Engineer: Let's start with the surface this binder covers: a mostly helical face of the target, where greasy side chains sit among charged ones, with a short loop at one edge. The target is a DUF721 domain-containing protein from the Patescibacteria group, DUF being short for "domain of unknown function". The binder is a nanobody. Both chains are numbered sequentially from their first residue.

Target sequence: MMFSMKDLLPDSLRRAHITEQVAIVRALEGANRAIAQALPAGHGGDARAVSLREGTITVACLNSPAMHVISRKEIELVTAALREAPKADIRHVRVRLVQRLGGGDDVIE

Starting nanobody: QVQLVESGGGLVQAGGSLRLSCAASGFLDMMSIFYWYRQAPGKEREWVAAILQTSGLERYADSVKGRFTISRDNAKNTVYLQMNSLKPEDTAVYYCNVREWLPGGVIVEYWGQGTQVTVSA

Computed backbone of the complex, before any changes:
């Protein structure tokens, strides 16, 4: 069966759910732009914002230097995300160490 | 063009309070972060506090948490730093800094000229 939760909702709630999903995508795009600007030249691929949940952006980092940089840039990442999704609930950033960032394969602590 | 003017510095005894103001002239984008920095003689400039203009999200350096409060008045395009329980080690020139996060990922930065805060023992 190929249901998603949004297919089971009244039309007004389904439309609101889709709008929220678009806002999450836009917020992560903004955060990722800020990550690329915060990391040293040539190291922009060492971290990526991968989710927004309950007001918190999770940033996956490949190494400790990237974690250190991103941990010190919370308000900047939140600001960049809000620039793209002004009505989204975005308040915090959490960093996690992972082994790779390829195409959203997985996030490993 | 945005200009930043700090005010409210001065001489105060340890344990006292001061309130700094940073007034921005000109047009600021809504996605701006106001920062306070300080620099003591012979030391590197250090970050003190930040506030996001739109949501009021605040952050503080560990050395000032619980003593300093950043706040904003968006109608006056002004940010404040309330400094309580001042210590001699808080003596520094305090600078206002603004970063605008413009569309397309463009960041524009402005600095004020600074205001002196001196805390006597």
């Amino acid at each position: 069966m190929m249901f998603s939760m949004k297919d089971l909702l009244p039309d007004s709630l389904r439309r609101a759910h889709i709008t929220e999903q678009v806002a999450i995508v836009r917020a992560l795009e903004g955060a990722n732009r800020a990550i690329a600007q915060a990391l040293p030249a040539g190291h922009g691929g060492d971290a990526r914002a991968v989710s927004l949940r309950e007001g918190t952006i999770t940033v996956a980092c490949l190494n400790s230097p990237a974690m250190h940089v991103i941990s010190r840039k919370e308000i900047e990442l939140v600001t960049a995300a809000l620039r793209e999704a002004p009505k989204a609930d975005i308040r915090h950033v959490r960093v996690r160490l992972v082994q790779r960032l390829g195409g959203g394969d997985d996030v490993i602590e | 063009q945005v200009q930043l003017v700090e005010s409210g510095g001065g001489l105060v005894q340890a344990g006292g309070s001061l309130r700094l103001s940073c007034a921005a002239s000109g047009f600021l984008d809504m996605m701006s972060i106001f920062y306070w920095y300080r620099q003591a003689p012979g030391k590197e400039r250090e970050w003190v506090a930040a506030i996001l203009q739109t949501s009021g999200l605040e952050r503080y350096a560990d050395s000032v948490k619980g003593r300093f409060t950043i706040s904003r008045d968006n109608a006056k395009n002004t940010v404040y730093l309330q400094m309580n329980s001042l210590k001699p080690e808080d003596t520094a020139v305090y600078y206002c800094n603004v970063r605008e996060w413009l569309p397309g990922g463009v960041i524009v930065e402005y600095w004020g000229q600074g205001t002196q805060v001196t805390v006597s023992a």

What holds them together at the outset?

Analyst: One caution first: the structures and the effects of every change are computed with a structure prediction model, not measured. In the starting model, the nanobody's CDR1 places D29 in a salt bridge with the target's R83, M31 against L82 and R83, I33 against I75, E76 and T79, and Y35 in an H-bond to E76. In CDR2, L52 rests on I75 and T79, L57 on V78, and R59 pairs with E74 while H-bonding to H92 and the backbone of R91. In CDR3, W101 covers A34, T79 and A80, and its backbone H-bonds to R83. The backbone of G105 H-bonds to Q37.

Engineer: The first design pairs A50G with L57F, both in CDR2. A50 only grazes the target's I75, while L57 sits against V78. Would this variant be predicted to bind less well than the baseline?

Analyst: Yes, less well, so the baseline stays. The model finds no reliable placement for the new side chains. Phenylalanine is bulkier than leucine and may not fit beside V78, but the two changes can't be separated.

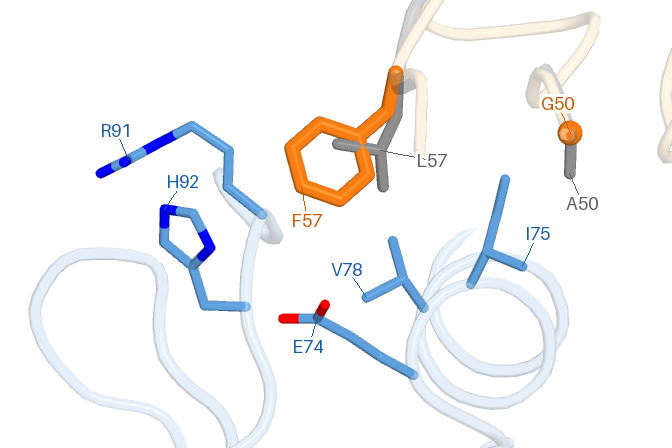
L57F and A50G in orange over the old side chains in gray, modelled onto the baseline's pose, with the target's E74, I75, V78, R91 and H92 in blue. Here and below, any dashes link polar atoms that lie close in one sampled model; the text counts only contacts that most of the models share.

Engineer: Same two positions, now A50S and L57P. The old contacts are the same: a light touch on I75 and a firmer one on V78. Is predicted binding better after this, or not?

Analyst: Not; it's worse, and neither change is kept. The interface is again not modelled with confidence. Proline is smaller than leucine and stiffens the backbone, which could cost the contact with V78. Serine's part is unknown.

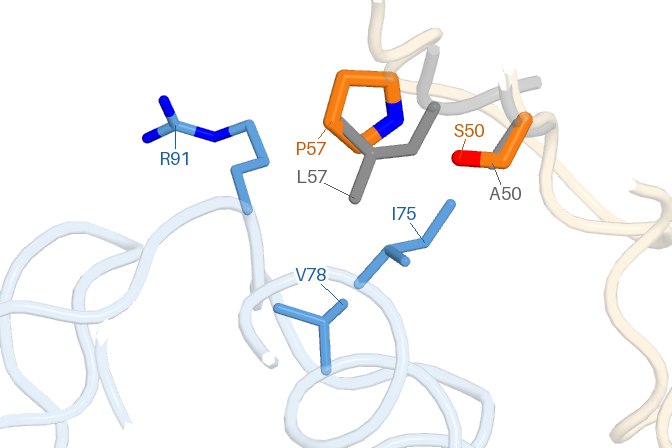
L57P and A50S modelled onto the baseline's pose, beside the target's I75, V78 and R91.

Engineer: Next, A50T with I51L. Both A50 and I51 make only slight contact with the target's I75. Is the pair a gain or a loss for binding, in your view?

Analyst: Seemingly a loss, by prediction, and the baseline holds. The new side chains have no trustworthy pose. Threonine is larger than alanine and might crowd this spot, but contacts this slight don't really explain the result.

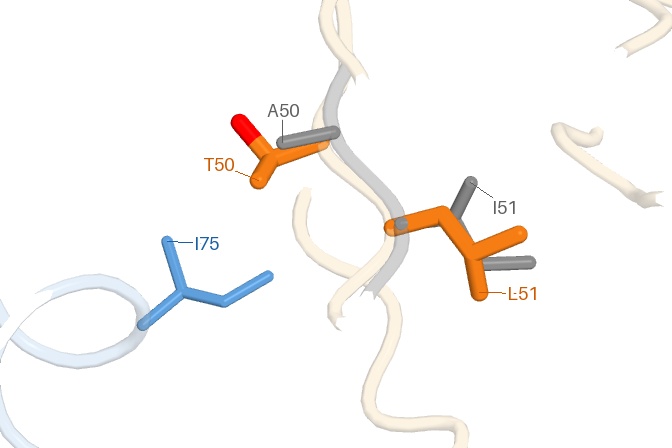
A50T and I51L modelled onto the baseline's pose, near the target's I75.

Engineer: This design changes two charged residues: D29T in CDR1 and R59F in CDR2. D29 forms the salt bridge with the target's R83. R59 pairs with E74 and H-bonds to H92 and the backbone of R91. How would that change the interaction?

Analyst: It would weaken it, the model suggests, so both original residues stay. No dependable new contacts appear. Threonine has no charge to offer R83, and phenylalanine can neither pair with E74 nor H-bond through its side chain. Which loss matters more is unresolved.

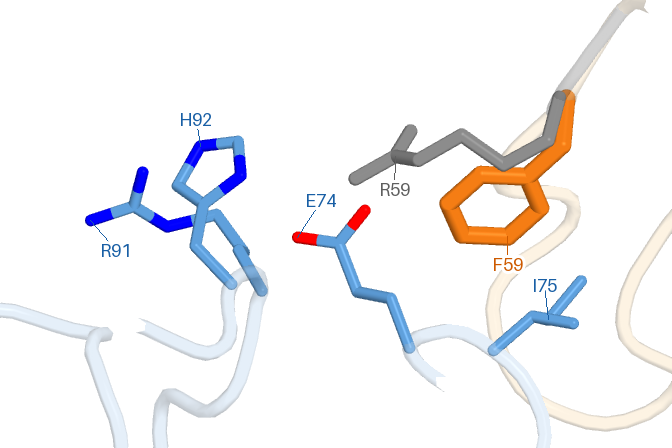
R59F modelled onto the baseline's pose, with the target's E74, I75, R91 and H92.

Engineer: Now L57Y, with I107L in CDR3. L57 is the residue against V78, and I107 lightly touches the target's Q37. Hypothetically, would the pair make this a better or worse binder?

Analyst: Worse, according to the prediction, and it isn't carried forward. The model can't settle the new side chains. Tyrosine is larger and more polar than leucine, a doubtful match for V78, though I107L may share the blame.

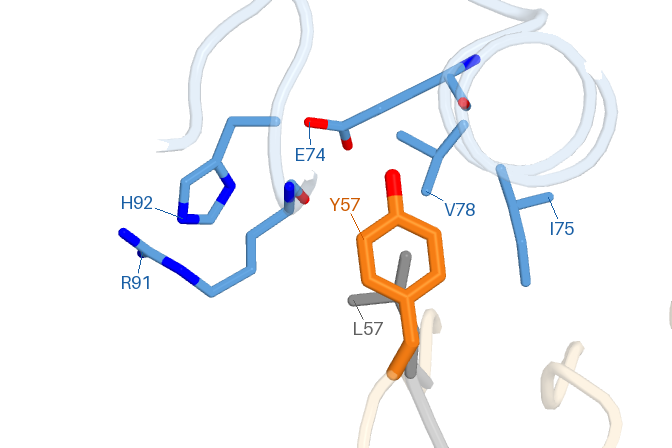
L57Y modelled onto the baseline's pose, with the target's E74, I75, V78, R91 and H92.

Engineer: M31F in CDR1 comes with W101I in CDR3. M31 lies on the target's L82 and R83; W101 covers A34, T79 and A80, with its backbone H-bonded to R83. What happens to the predicted favourability of binding?

Analyst: It goes up, and this design becomes the baseline. F31 now reaches T79, L82, R83 and P86. I101 gives up A34 but touches E76, T79 and A80, and its backbone keeps the H-bond to R83. Elsewhere, R99 gains a salt bridge with E76, I107 settles on E76, and L57 moves from V78 to R91. A flat aromatic ring suits the greasy patch around L82, and the smaller isoleucine may let CDR3 sit differently. The credit is shared.

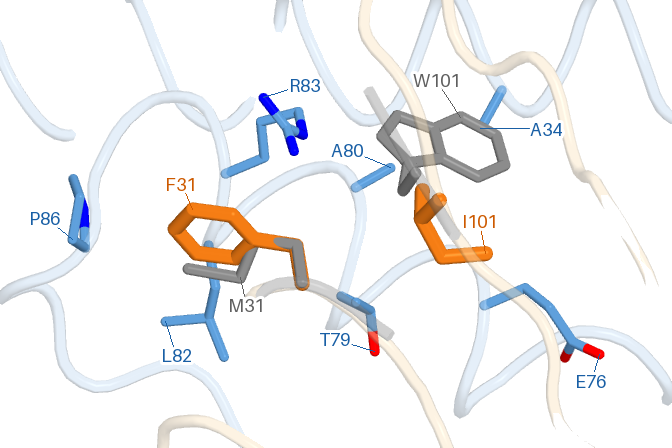
M31F and W101I with the target's A34, E76, T79, A80, L82, R83 and P86.

Engineer: On that new baseline, L52E in CDR2 joins G104R in CDR3. L52 now has light contact with the target's V78, T79 and L82, and G104 with R33 and Q37. Would this variant be expected to bind less well?

Analyst: Yes, much less well, and the baseline is unchanged. No firm pose emerges. Glutamate brings charge to a mostly greasy spot, and arginine brings a positive charge near the target's own R33. Either could hurt.

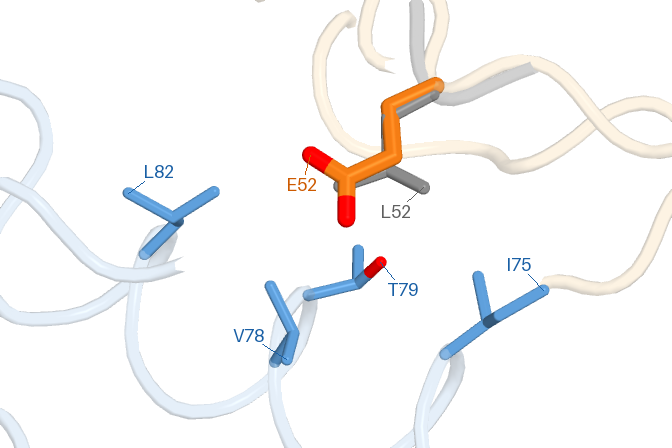
L52E modelled onto the baseline's pose, with the target's I75, V78, T79 and L82.

Engineer: Two swaps to isoleucine: F31I and L57I. F31 covers T79, L82, R83 and P86 on the target, and L57 rests on R91. Is predicted binding better, or not?

Analyst: Not; it's much worse, so F31 and L57 stay. The model has no confidence in where the isoleucines go. Isoleucine has no aromatic ring and is smaller than phenylalanine, so it probably covers less of the patch at F31. L57I can't be cleared, though.

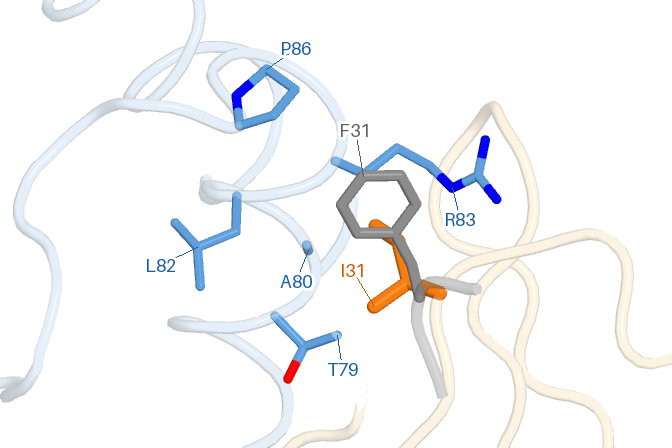
F31I modelled onto the baseline's pose, with the target's T79, A80, L82, R83 and P86.

Engineer: A single change now: D29E. D29 holds the salt bridge with the target's R83, and glutamate has the same charge. Gain or loss, in your view?

Analyst: Seemingly a loss, and a large one by prediction; D29 stays. The salt bridge isn't confidently rebuilt. As charge is conserved, the likely culprit is glutamate's longer side chain. With nothing else changed, the effect belongs to this position.

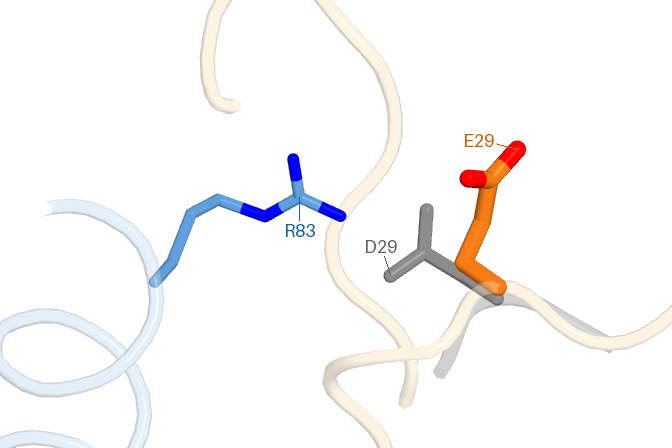
D29E modelled onto the baseline's pose, facing the target's R83.

Engineer: L52D and G104D put an acid at each position. L52 lightly touches V78, T79 and L82; G104 is lightly placed against R33 and Q37. How would this change the interaction?

Analyst: It would weaken it badly, the model indicates, and neither change is kept. The poses are unreliable. The simplest inference is that a charged aspartate is a poor substitute for leucine beside V78 and L82. The part played by G104D is unclear from this pair.

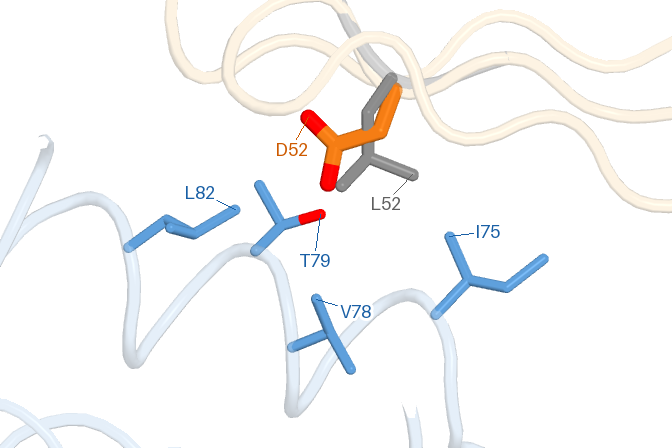
L52D modelled onto the baseline's pose, with the target's I75, V78, T79 and L82.

Engineer: E58T in CDR2, with R99D in CDR3. E58 has no steady contact with the target, while R99 forms the salt bridge with E76. Would the model call this better or worse?

Analyst: Much worse, and the baseline stands. No convincing new contact forms. R99D turns an attraction into a likely repulsion, acid facing acid at E76. That makes it the natural suspect, though E58T came along too.

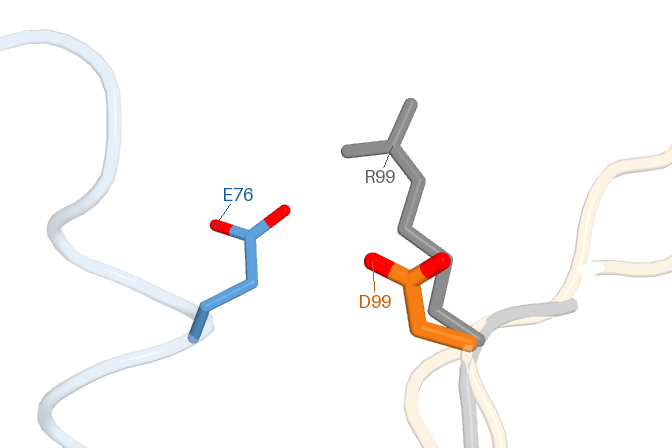
R99D modelled onto the baseline's pose, opposite the target's E76.

Engineer: Two neighbours in CDR3: P103Y and G104Q. P103 lies against the target's R83, and G104 brushes R33 and Q37. Where does predicted favourability go?

Analyst: Down, and far down; both residues remain as they were. The model offers no settled arrangement. Both replacements are much bulkier, so crowding is a reasonable guess, with no way to say which is worse.

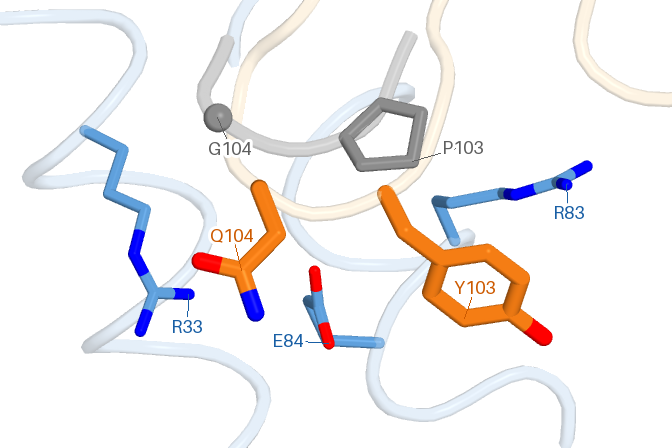
P103Y and G104Q near the target's R33, R83 and E84.

Engineer: S55D in CDR2 is combined with L102N in CDR3. S55 has no steady contact with the target, and L102 only skims R83. Would this bind less well than the baseline, by prediction?

Analyst: Yes, much less well, so it is dropped. The new side chains aren't placed with confidence. The earlier contacts are too slight to explain so large a loss, and the pair leaves the cause open.

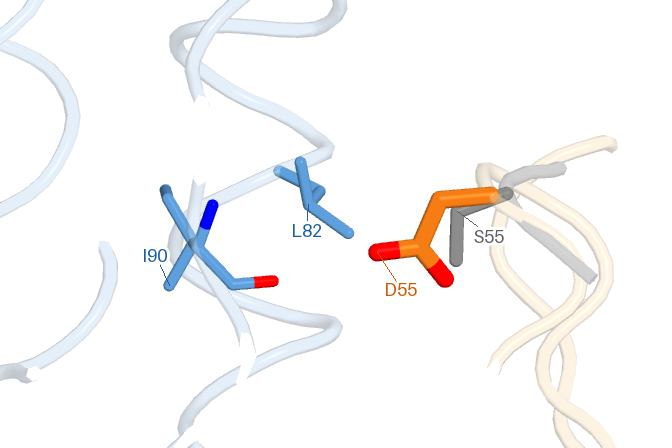
S55D modelled onto the baseline's pose, with the target's L82 and I90.

Engineer: Another single change: V106S in CDR3. V106 makes only marginal contact with the target's Q37. Is predicted binding better, or not?

Analyst: Better, yes, and S106 is carried forward. The serine now sits firmly against Q37, and the backbone of P103 gains an H-bond to R33. A small polar residue probably suits polar Q37 better than greasy valine does. Here the credit is clear, as nothing else changed.

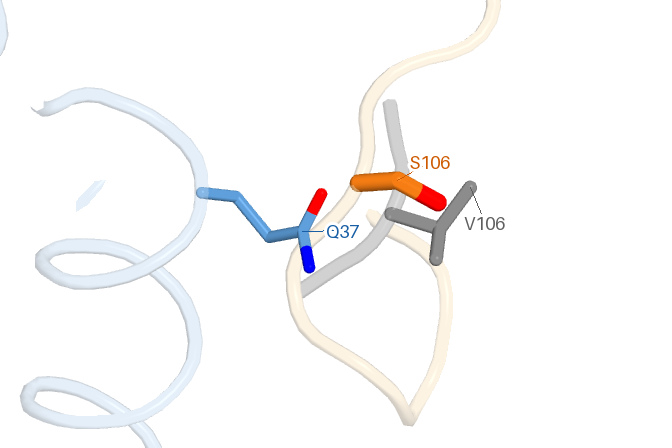
V106S beside the target's Q37.

Engineer: M30D in CDR1 comes with R59Y in CDR2. M30 has no steady target contact. R59 pairs with E74, lies on I75, and H-bonds to H92 and the backbone of R91. Gain or loss?

Analyst: Seemingly a gain, in the model's terms, and both changes join the baseline. Y59 gives up the salt bridge and the H-bond to H92 but keeps I75 and the H-bond to the backbone of R91. Tyrosine can offer both an aromatic face and a polar group, which may offset the lost charge. D30 still touches nothing steadily, so its share is unexplained.

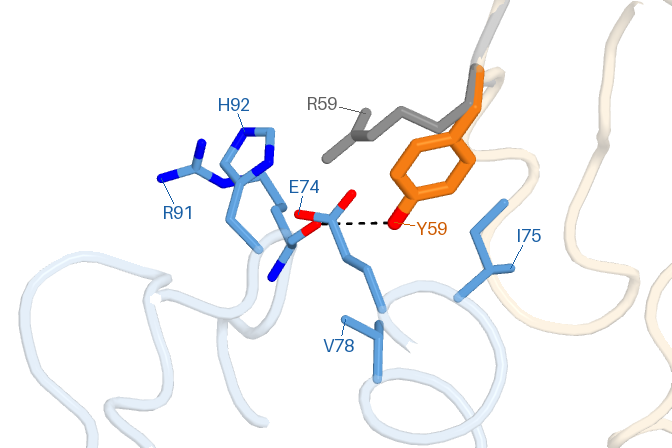
R59Y with the target's E74, I75, V78, R91 and H92.

Engineer: F31I returns, this time with I101V. F31 lies on T79, L82 and R83. I101 touches E76, T79 and A80, and its backbone H-bonds to R83. How would this change the interaction?

Analyst: It would weaken it greatly, by prediction, and the baseline keeps F31 and I101. The replacements have no secure pose. Both are smaller than what they replace, so lost coverage is the likely reason, but the two effects are entangled.

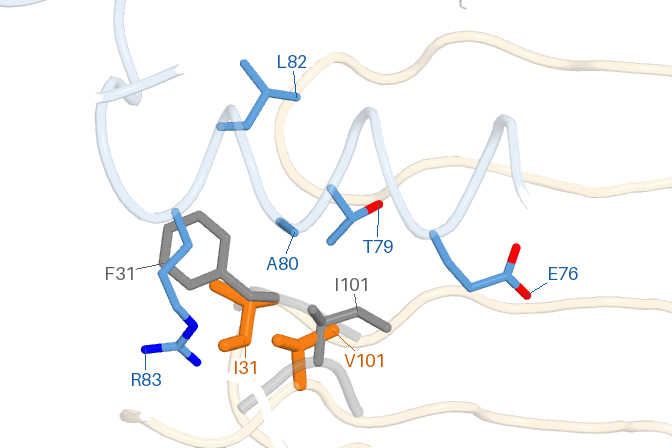
F31I and I101V modelled onto the baseline's pose, with the target's E76, T79, A80, L82 and R83.

Engineer: S55N in CDR2, with G104D in CDR3. S55 lightly touches the target's L82, and G104 does the same with R33 and Q37. Hypothetically, better or worse?

Analyst: Better, the model predicts, and both are kept. The listed contacts are the same as before, so they don't explain the gain. The acid's negative charge near R33 may help, though no salt bridge appears. G104D also featured in the failed pair with L52D, which adds to the suspicion that L52D did the harm there.

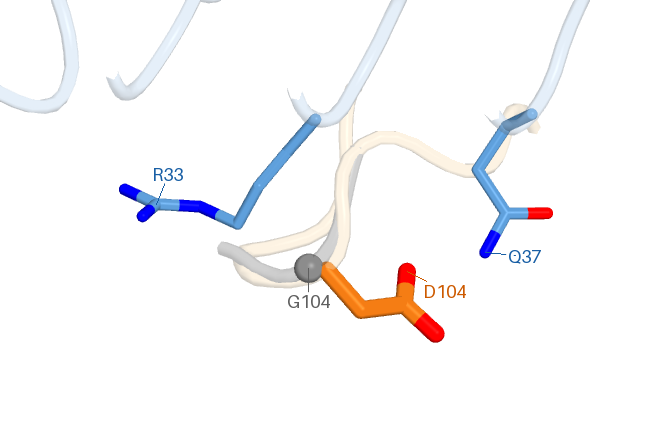
G104D near the target's R33 and Q37.

Engineer: So where does the baseline end up?

Analyst: This latest design is the best overall, and is predicted to bind far better than the start. It carries M30D, M31F, S55N, R59Y, W101I, G104D and V106S.

Final nanobody: QVQLVESGGGLVQAGGSLRLSCAASGFLDDFSIFYWYRQAPGKEREWVAAILQTNGLEYYADSVKGRFTISRDNAKNTVYLQMNSLKPEDTAVYYCNVREILPDGSIVEYWGQGTQVTVSA

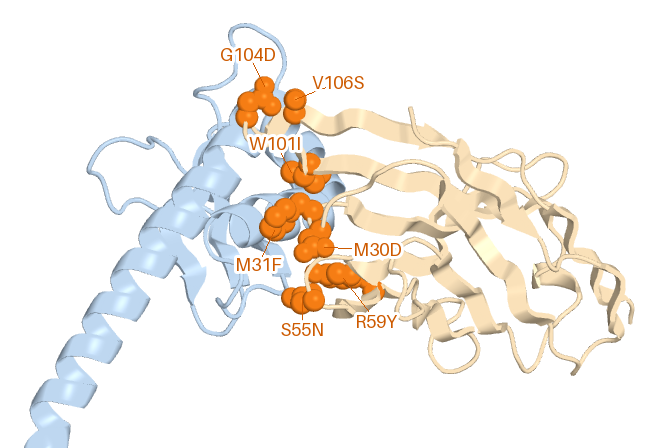
The whole final complex, target in pale blue and nanobody in pale orange, with side chains that differ from the start as orange spheres.

Engineer: What does this target want from a binder, then?

Analyst: The predictions favor an aspartate at 29 for the target's R83; even glutamate, tested alone, loses much. They favor an aromatic at 31 over T79, L82 and R83, since both pairs containing F31I fail, and isoleucine at 101 over E76, T79 and A80. An arginine at 99 suits the acidic E76, and I33 and Y35, never varied, add contacts around I75 and E76.

At the edges, serine at 106 is the clearest small improvement to make, beside Q37. Tyrosine at 59 looks good for I75 and the backbone of R91, though it arrived with M30D. Aspartate at 104 may suit the neighbourhood of R33, whereas arginine and glutamine there appear only in failed pairs.

What to avoid is acid at 52, near V78 and L82, where both attempts fail badly in pairs. Leucine at 57 and alanine at 50 are also best left alone: every replacement tried loses, though always alongside another change. Whether the final design really binds remains unknown until someone measures it.